Student: A phenylalanine on a helix of bacterial phosphoglycolate phosphatase sits where both helices of a 63-residue minibinder meet this target.

The target sequence is: MTWQESECDMEKLQDSDGIIFDLDGTLWDATEPVRVSWNKALKEYGREQGLPTDELSIDQIKGVMGLQIPEIGRKLFPSFSEEARSKIMERGGEIECEYLKKHGGILYPHVEKTLATLAQRYKLFIVSNCQVGYIETFFFAHQLEKYFVDYENPGRTGLTKGENIQLIMRRNKLKNPVYVGDTLGDAKAAQVAGIPFIYASYGFGRVENYTEAMDSFEQLLGILS

The starting binder is: DDRERLRRFAAFLRRRLRRFADPGERRRNAELYHPTLAFLVAGYGLDELADEFRRELEAILRE

Structure prediction before any mutation:
């Protein structure tokens, strides 16, 4: 990247009119509730169908966070039929939302106060690869909906993450938003949408190409100031 | 309290619903919100609010 290209990217960050966030690995860590819930679904369905029910590890969960649900099923259960994968993932999603609505996940440090400050200047959004109900559960459990304008997921739209970012931009008339996420899939989605990518290095993925990086959520205030 | 919390969340969903200019999209999204709101009220033992929220969503669709 040339010096002039870096200056243009920084000017886009300073002129931003919106911030679009990934959820898992960016705003909260829900990997343990997800692991427990997906293992429960696996044991329920696997015992009924005579399938292997070896427990999923936390590392396996972290390794698939951010992928679309059918891809997760194929990666975690490569020997199962598509029907079995679909049923396990659907049931796991129900169990995880039951738990998360009551207990929440673990917000990364300073997430709420940082969102409150950002919301004074920026419109805030979520685009996450998840089922219907997951983002709503996050908002409700942590009382964070008051900071956000809109959100999307493939459970509602059937679209890729990048296409959902574009949809949010069109529906909300955003000119220069930025995308904040933690995985290679997030970086690729921002590239598809043609907007800067701010990498949350504290999350689940390793990403080498980004506009800016942060190793704690509150650093976003300095990046966008 | 939980009742007020649920009402604030339902109000947020109604504000989002109004962002859909197309009436068909608005209806499809309202249909997804109803089970989500019912799920939330049941978890807090406030099932009497489910009819209130359903009627509020239906009113948005007639706007």
């Amino acid at each position: 990247m040339t010096w002039q290209e870096s200056e243009c990217d920084m000017e886009k960050l300073q002129d931003s009119d919106g911030i679009i966030f990934d959820l898992d690995g960016t705003l909260w860590d829900a990997t343990e509730p997800v692991r427990v819930s997906w293992n429960k679904a696996l044991k329920e369905y696997g015992r009924e169908q005579g399938l292997p029910t070896d427990e999923l590890s936390i590392d396996q969960i972290k390794g698939v966070m951010g992928l679309q649900i059918p891809e997760i099923g194929r990666k975690l259960f490569p020997s199962f039929s598509e029907e079995a994968r679909s049923k396990i993932m659907e049931r796991g999603g129900e169990i995880e939302c039951e738990y998360l609505k009551k207990h929440g996940g673990i917000l990364y440090p300073h997430v709420e106060k940082t969102l409150a400050t950002l919301a004074q200047r920026y419109k805030l959004f979520i685009v996450s690869n998840c089922q219907v109900g997951y983002i709503e559960t996050f908002f409700f459990a942590h009382q964070l909906e008051k900071y956000f304008v809109d959100y999307e997921n493939p459970g509602r739209t059937g679209l890729t993450k990048g296409e959902n970012i574009q949809l949010i931009m069109r529906r909300n008339k955003l000119k220069n938003p930025v995308y904040v996420g933690d995985t290679l899939g997030d970086a690729k989605a921002a590239q598809v949408a043609g907007i800067p990518f701010i990498y949350a290095s504290y999350g689940f993925g390793r990403v080498e190409n980004y506009t800016e990086a942060m190793d704690s959520f509150e650093q976003l205030l300095g990046i966008l100031s | 309290d939980d009742r007020e919390r649920l009402r604030r969340f339902a109000a947020f969903l109604r504000r989002r619903l109004r962002r859909f200019a197309d009436p068909g999209e608005r209806r499809r999204n309202a249909e997804l919100y109803h089970p989500t709101l019912a799920f939330l009220v049941a978890g807090y033992g406030l099932d009497e609010l489910a009819d209130e929220f359903r009627r509020e969503l239906e009113a948005i669709l007639r706007e």

How do they fit together?

Tutor: The structures and all shifts in binding come from computation, not experiment. That residue, target Phe140, touches binder Arg5, Leu6 and Phe9 from helix 1, Leu40 from helix 2 and Tyr44 from the following loop. Helix 1 continues across target Phe139, Glu145 and Tyr151, while helix 2 runs from target Arg156 to Lys101.

Student: What happens in the first trial, with L13R?

Tutor: Predicted binding is far weaker. Binder Leu13, in helix 1, only grazes target Glu136 and Tyr151, yet with arginine no reliable pose emerges. A long, charged side chain may be hard to accommodate there, or may disturb the binder's own packing.

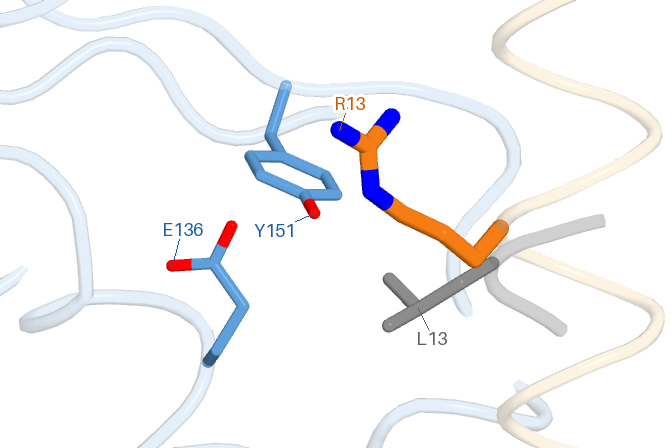
L13R beside target Glu136 and Tyr151, with the old side chain gray, the new one orange and target residues blue. Only one of the repeated predictions is pictured each time, with dashes for its possible hydrogen bonds; the text goes by what most predictions agree on, which may be fewer bonds.

Student: How does F12W+R16Q+N29H compare with the start?

Tutor: It is much more likely to bind, by the model, and becomes the parent sequence. In helix 1, Trp12 keeps the phenylalanine's packing against target Phe139, Glu145 and Tyr151, and its ring NH allows a new hydrogen bond to the Glu145 backbone. Binder Arg16 has salt bridges with target Asp150 and Glu152 and contacts Tyr151, but lies near the target's positive Arg156 and Arg171. Neutral Gln16 merely brushes target Val149 and Asp150, perhaps relieving repulsion. In helix 2, His29 keeps the asparagine's hydrogen bond to target Arg156, without the packing. The swaps arrive together, so none takes sole credit.

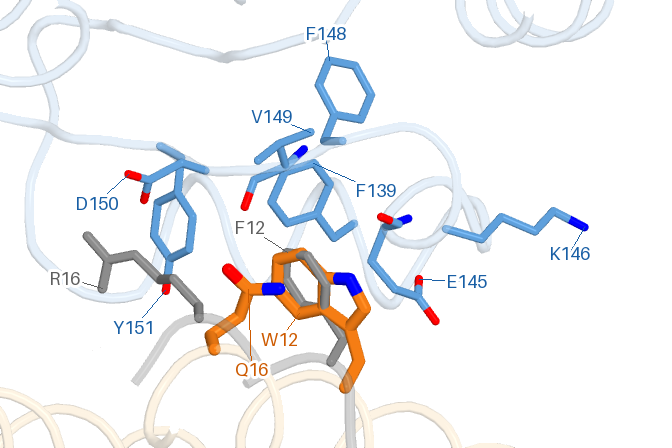
F12W+R16Q with target Phe139, Glu145, Val149, Asp150 and Tyr151.

Student: What does R5Q+F9V+L40F do to that parent sequence?

Tutor: It underperforms badly in silico, with no dependable placement on the target. In the parent sequence, Arg5 hydrogen-bonds to the backbones of target Phe139 and Phe140 and pairs with Glu145. Binder Phe9 packs against those residues and Glu136, and binder Leu40 against target Lys101 and Phe140. Valine might leave a gap and Phe40 might crowd, but the effects cannot be separated.

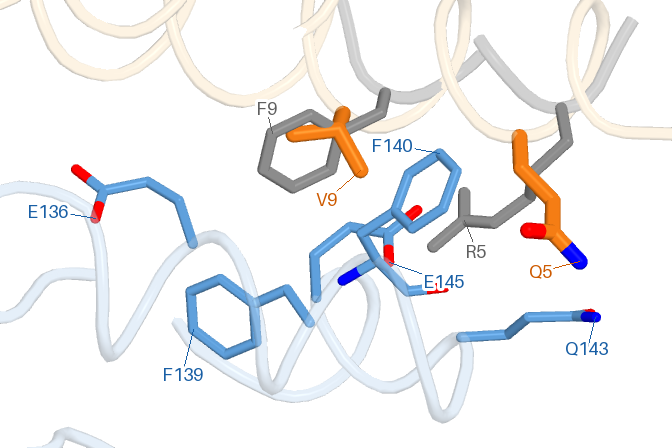
R5Q+F9V with target Glu136, Phe139, Phe140, Gln143 and Glu145.

Student: And R5L by itself?

Tutor: This swap is expected to reduce affinity sharply. Leucine cannot make arginine's side-chain hydrogen bonds or salt bridge, and it settles against target Lys101 and Phe140 in a shifted pose. New salt bridges form elsewhere, but binder Leu6 leaves target Phe140, and binder Phe9 leaves target Phe139 and Glu145. Arginine's polar tip probably helps position helix 1.

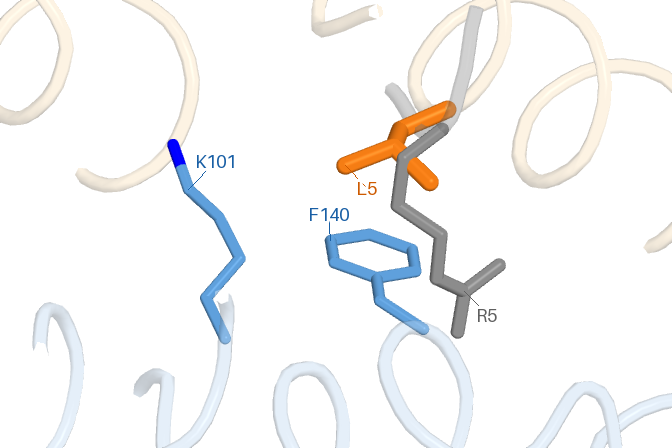
R5L with target Lys101 and Phe140, the old binder overlaid on the new pose.

Student: What about R5Y+Y33G+L40D?

Tutor: By the model, it is far less likely to bind. The pose changes, with Tyr5 lying against target Lys101, Lys102 and Phe140 without arginine's polar bonds. In helix 2, Tyr33's light touch on target Tyr151 and Arg156 gives way to a bond from the glycine backbone to Arg156. Binder Asp40 keeps a backbone bond to target Lys101 but loses leucine's packing there and on Phe140. Glycine may also loosen the helix.

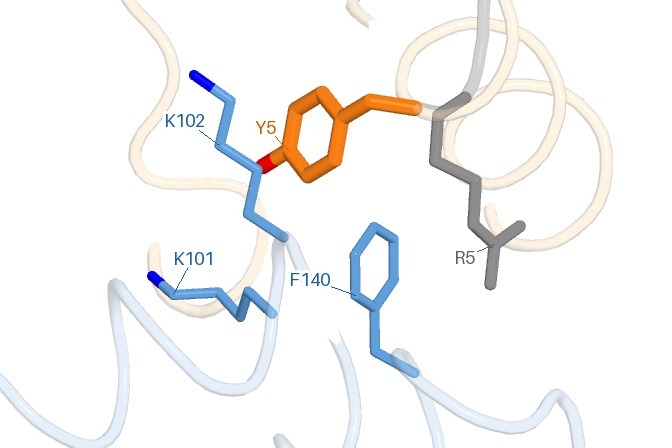
R5Y with target Lys101, Lys102 and Phe140, the old binder overlaid on the new pose.

Student: How does W12F+H29N+G43A fare?

Tutor: Predicted binding is much weaker. Binder Phe12 packs as tryptophan does but cannot bond to the target Glu145 backbone. Asn29, like histidine, bonds to target Arg156. In the binder's loop, Ala43 loses glycine's backbone bond to target Lys102, possibly because alanine allows fewer backbone shapes. Either loss could matter, and binder Arg5 and Arg19 also shed polar contacts.

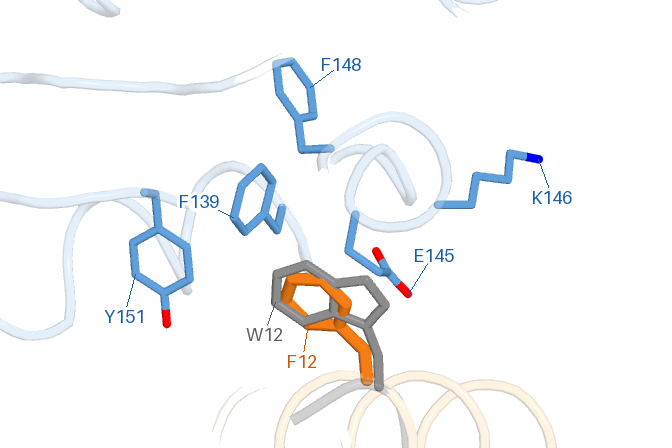
W12F with target Phe139, Glu145, Lys146, Phe148 and Tyr151.

Student: What comes of L6M?

Tutor: It underperforms the parent sequence by a wide margin in silico. Both side chains reach from helix 1 to target Phe140, so the local contacts don't explain it. Farther away, some packing is gained, while binder Arg19 loses its salt bridge to target Asp150 and binder His29 its bond to target Arg156.

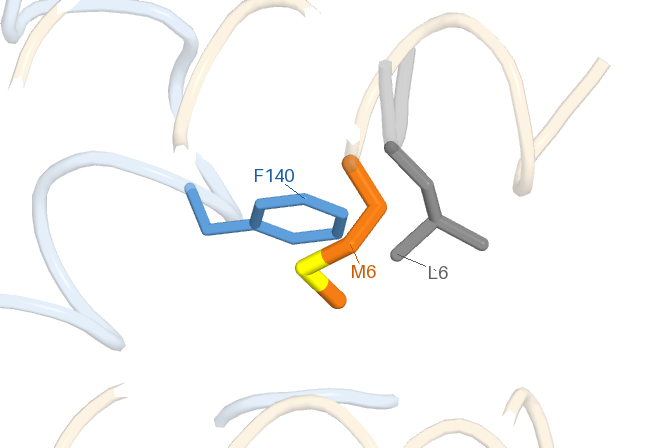
L6M beside target Phe140.

Student: And the trial with R5Y+R19K+A42M?

Tutor: These swaps are expected to reduce affinity greatly, and no trustworthy pose results. Besides Arg5, they replace Arg19 in helix 1, which bonds to target Val149, Asp150 and Asn172, and loop residue Ala42, whose backbone bonds to target Lys101. Lysine keeps the charge but may bridge fewer partners than arginine's broad tip, though its share is unknown.

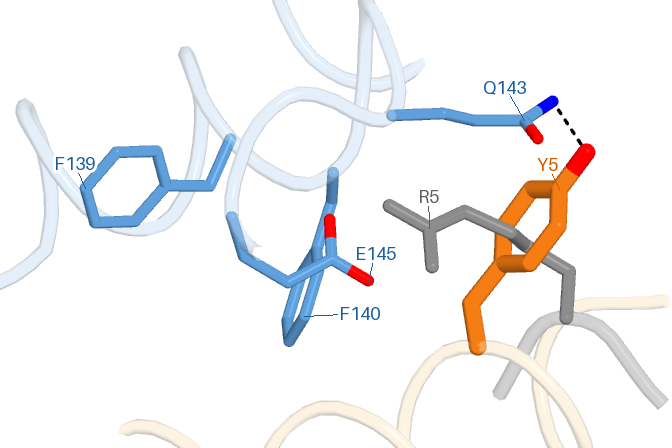
R5Y with target Phe139, Phe140, Gln143 and Glu145.

Student: Where does W12F+H29Q+A42P land?

Tutor: It is much less likely to bind, by the model, and its position on the target is uncertain. In the parent sequence, the replaced residues hydrogen-bond to target Glu145, Arg156 and Lys101, respectively. Phenylalanine lacks tryptophan's donor, and proline may force the loop into another shape.

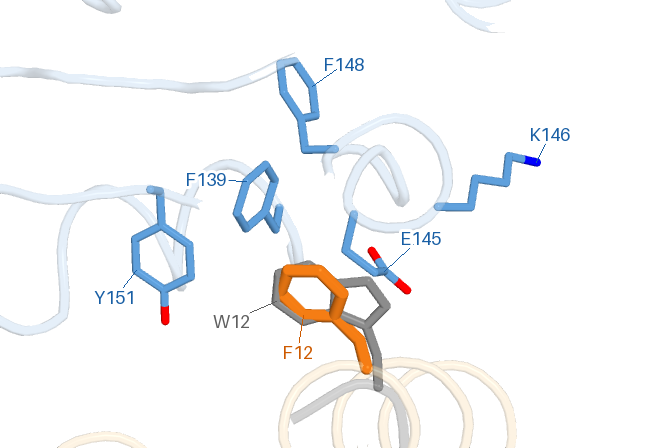
W12F among target Phe139, Glu145, Phe148 and Tyr151.

Student: What does F9W do alone?

Tutor: Predicted binding becomes far weaker, with no convincing pose. Binder Phe9 nestles among target Glu136, Phe139, Phe140 and Glu145. That space presumably fits a phenyl ring but not the larger indole.

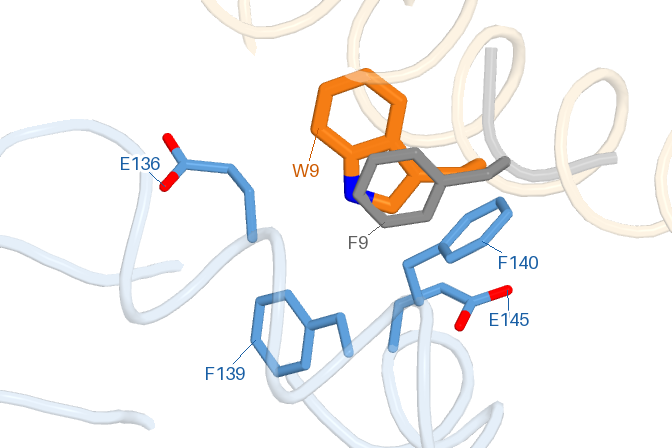
F9W with target Glu136, Phe139, Phe140 and Glu145.

Student: And Y33N?

Tutor: In silico, it underperforms heavily. Asn33 gains a hydrogen bond to target Arg156, which the tyrosine only skims, but the pose shifts and binder Arg19 loses its bonds to target Val149 and Asp150. The ring may support the binder's shape, which would also fit the trial with glycine here.

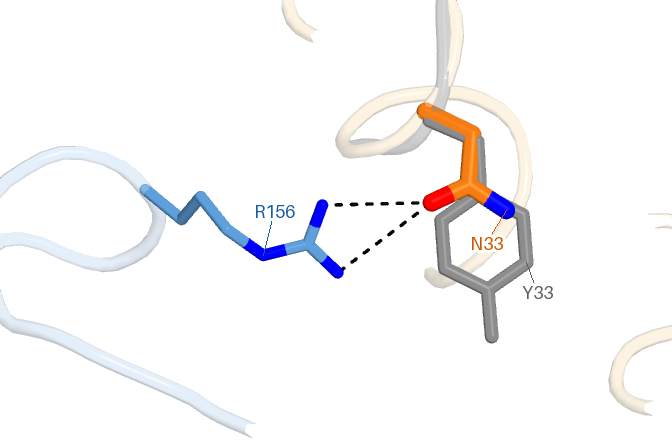
Y33N beside target Arg156, the old binder overlaid on the new pose.

Student: What is the result of L32F+P35E+A42G?

Tutor: Predicted binding is essentially unchanged, so the parent sequence stays. In helix 2, Phe32 rests on target Val132 and Arg156 as leucine does, and neither residue at position 35 makes lasting target contact. Binder Gly42 retains the backbone bond to target Lys101. These positions seem to allow some variation.

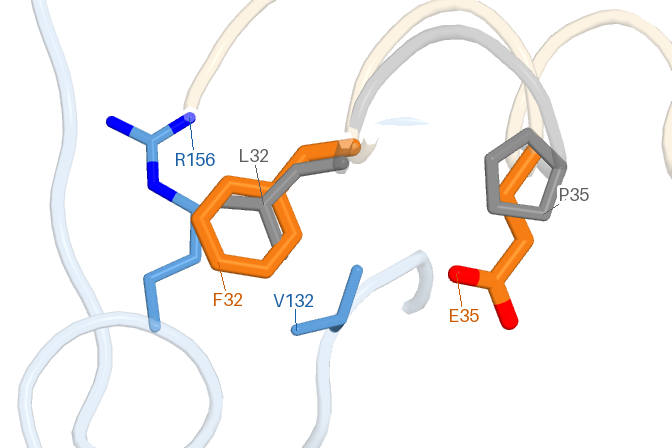
L32F+P35E with target Val132 and Arg156.

Student: How about F9Y+L40M+A42V?

Tutor: The combination is expected to reduce affinity steeply, and it yields no well-defined complex. Tyrosine adds a hydroxyl where binder Phe9 fits against target Phe139 and Phe140, while the other swaps alter residues that hold target Lys101. A tight fit at position 9 would agree with the valine and tryptophan trials, but tyrosine isn't tested alone.

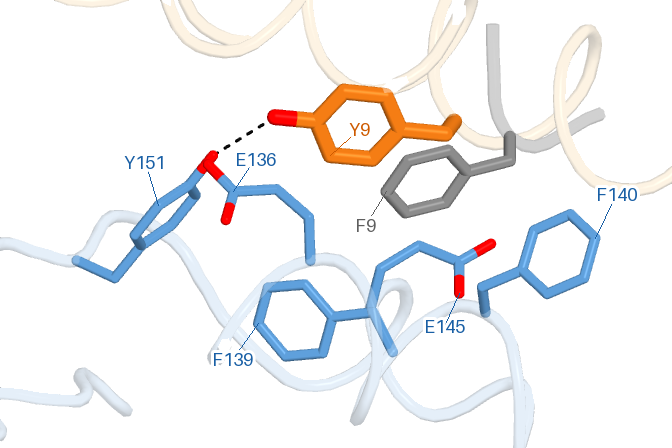
F9Y with target Glu136, Phe139, Phe140, Glu145 and Tyr151.

Student: What happens with T36I?

Tutor: Predicted binding is stronger, and the swap joins the parent sequence. In helix 2, Thr36 packs against target Glu136, whereas isoleucine also reaches Val132 and Gly133. A larger nonpolar side chain probably covers the surface left open by that glycine. Binder Arg8, Gln16 and Tyr44 gain hydrogen bonds. Binder Arg5 loses its bond to target Phe139 and its salt bridge with Glu145, so those appear dispensable.

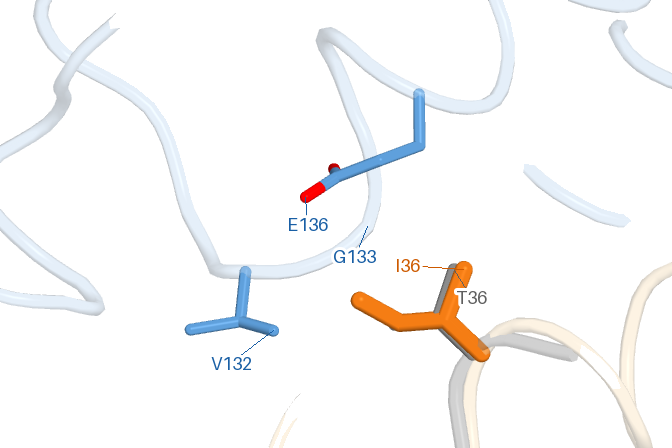
T36I with target Val132, Gly133 and Glu136.

Student: And R5Q+L6M+R8K on this parent sequence?

Tutor: By the model, that design is far less likely to bind. Gln5 and Met6 preserve their predecessors' contacts around target Phe140, but Lys8, also in helix 1, loses arginine's bond to target Gln143. Binder Leu40 also leaves target Phe140. Since L6M alone underperforms in silico on the earlier parent sequence, the loss cannot be pinned on position 8.

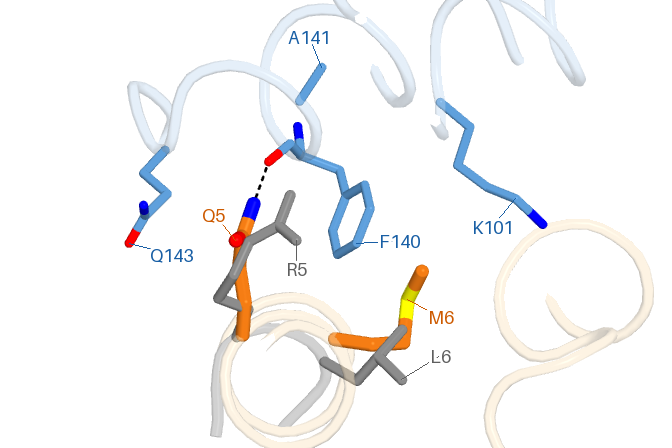
R5Q+L6M with target Lys101, Phe140, Ala141 and Gln143.

Student: Which design is best overall?

Tutor: The one carrying F12W+R16Q+N29H+T36I, with a confidently modelled interface and far stronger predicted binding than the start.

Its sequence is: DDRERLRRFAAWLRRQLRRFADPGERRRHAELYHPILAFLVAGYGLDELADEFRRELEAILRE

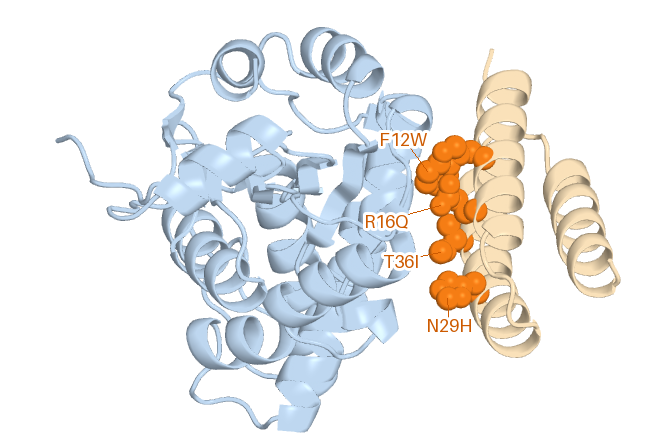
The final complex, with the target pale blue, the binder pale orange and side chains that differ from the start as orange spheres.

Student: So what does this target want from a binder?

Tutor: The predictions favor enclosing target Phe140 with binder Arg5, which also bonds to its backbone, and the hydrophobic Leu6, Phe9 and Leu40. They favor isoleucine at binder position 36, over target Val132 and Gly133. As a group, they also favor a hydrogen-bonding aromatic, tryptophan, at 12, neutral glutamine at 16 and histidine at 29. At the edges, the best design keeps Arg19 paired with target Asp150, and its loop bonded to target Lys101 and Lys102.

Binder positions 32, 35 and 42 tolerate one combined change. The predictions argue against leucine at 5, methionine at 6, a larger ring at 9, arginine at 13 and a small residue at 33, even though the original side chains at 13 and 33 hardly meet the target.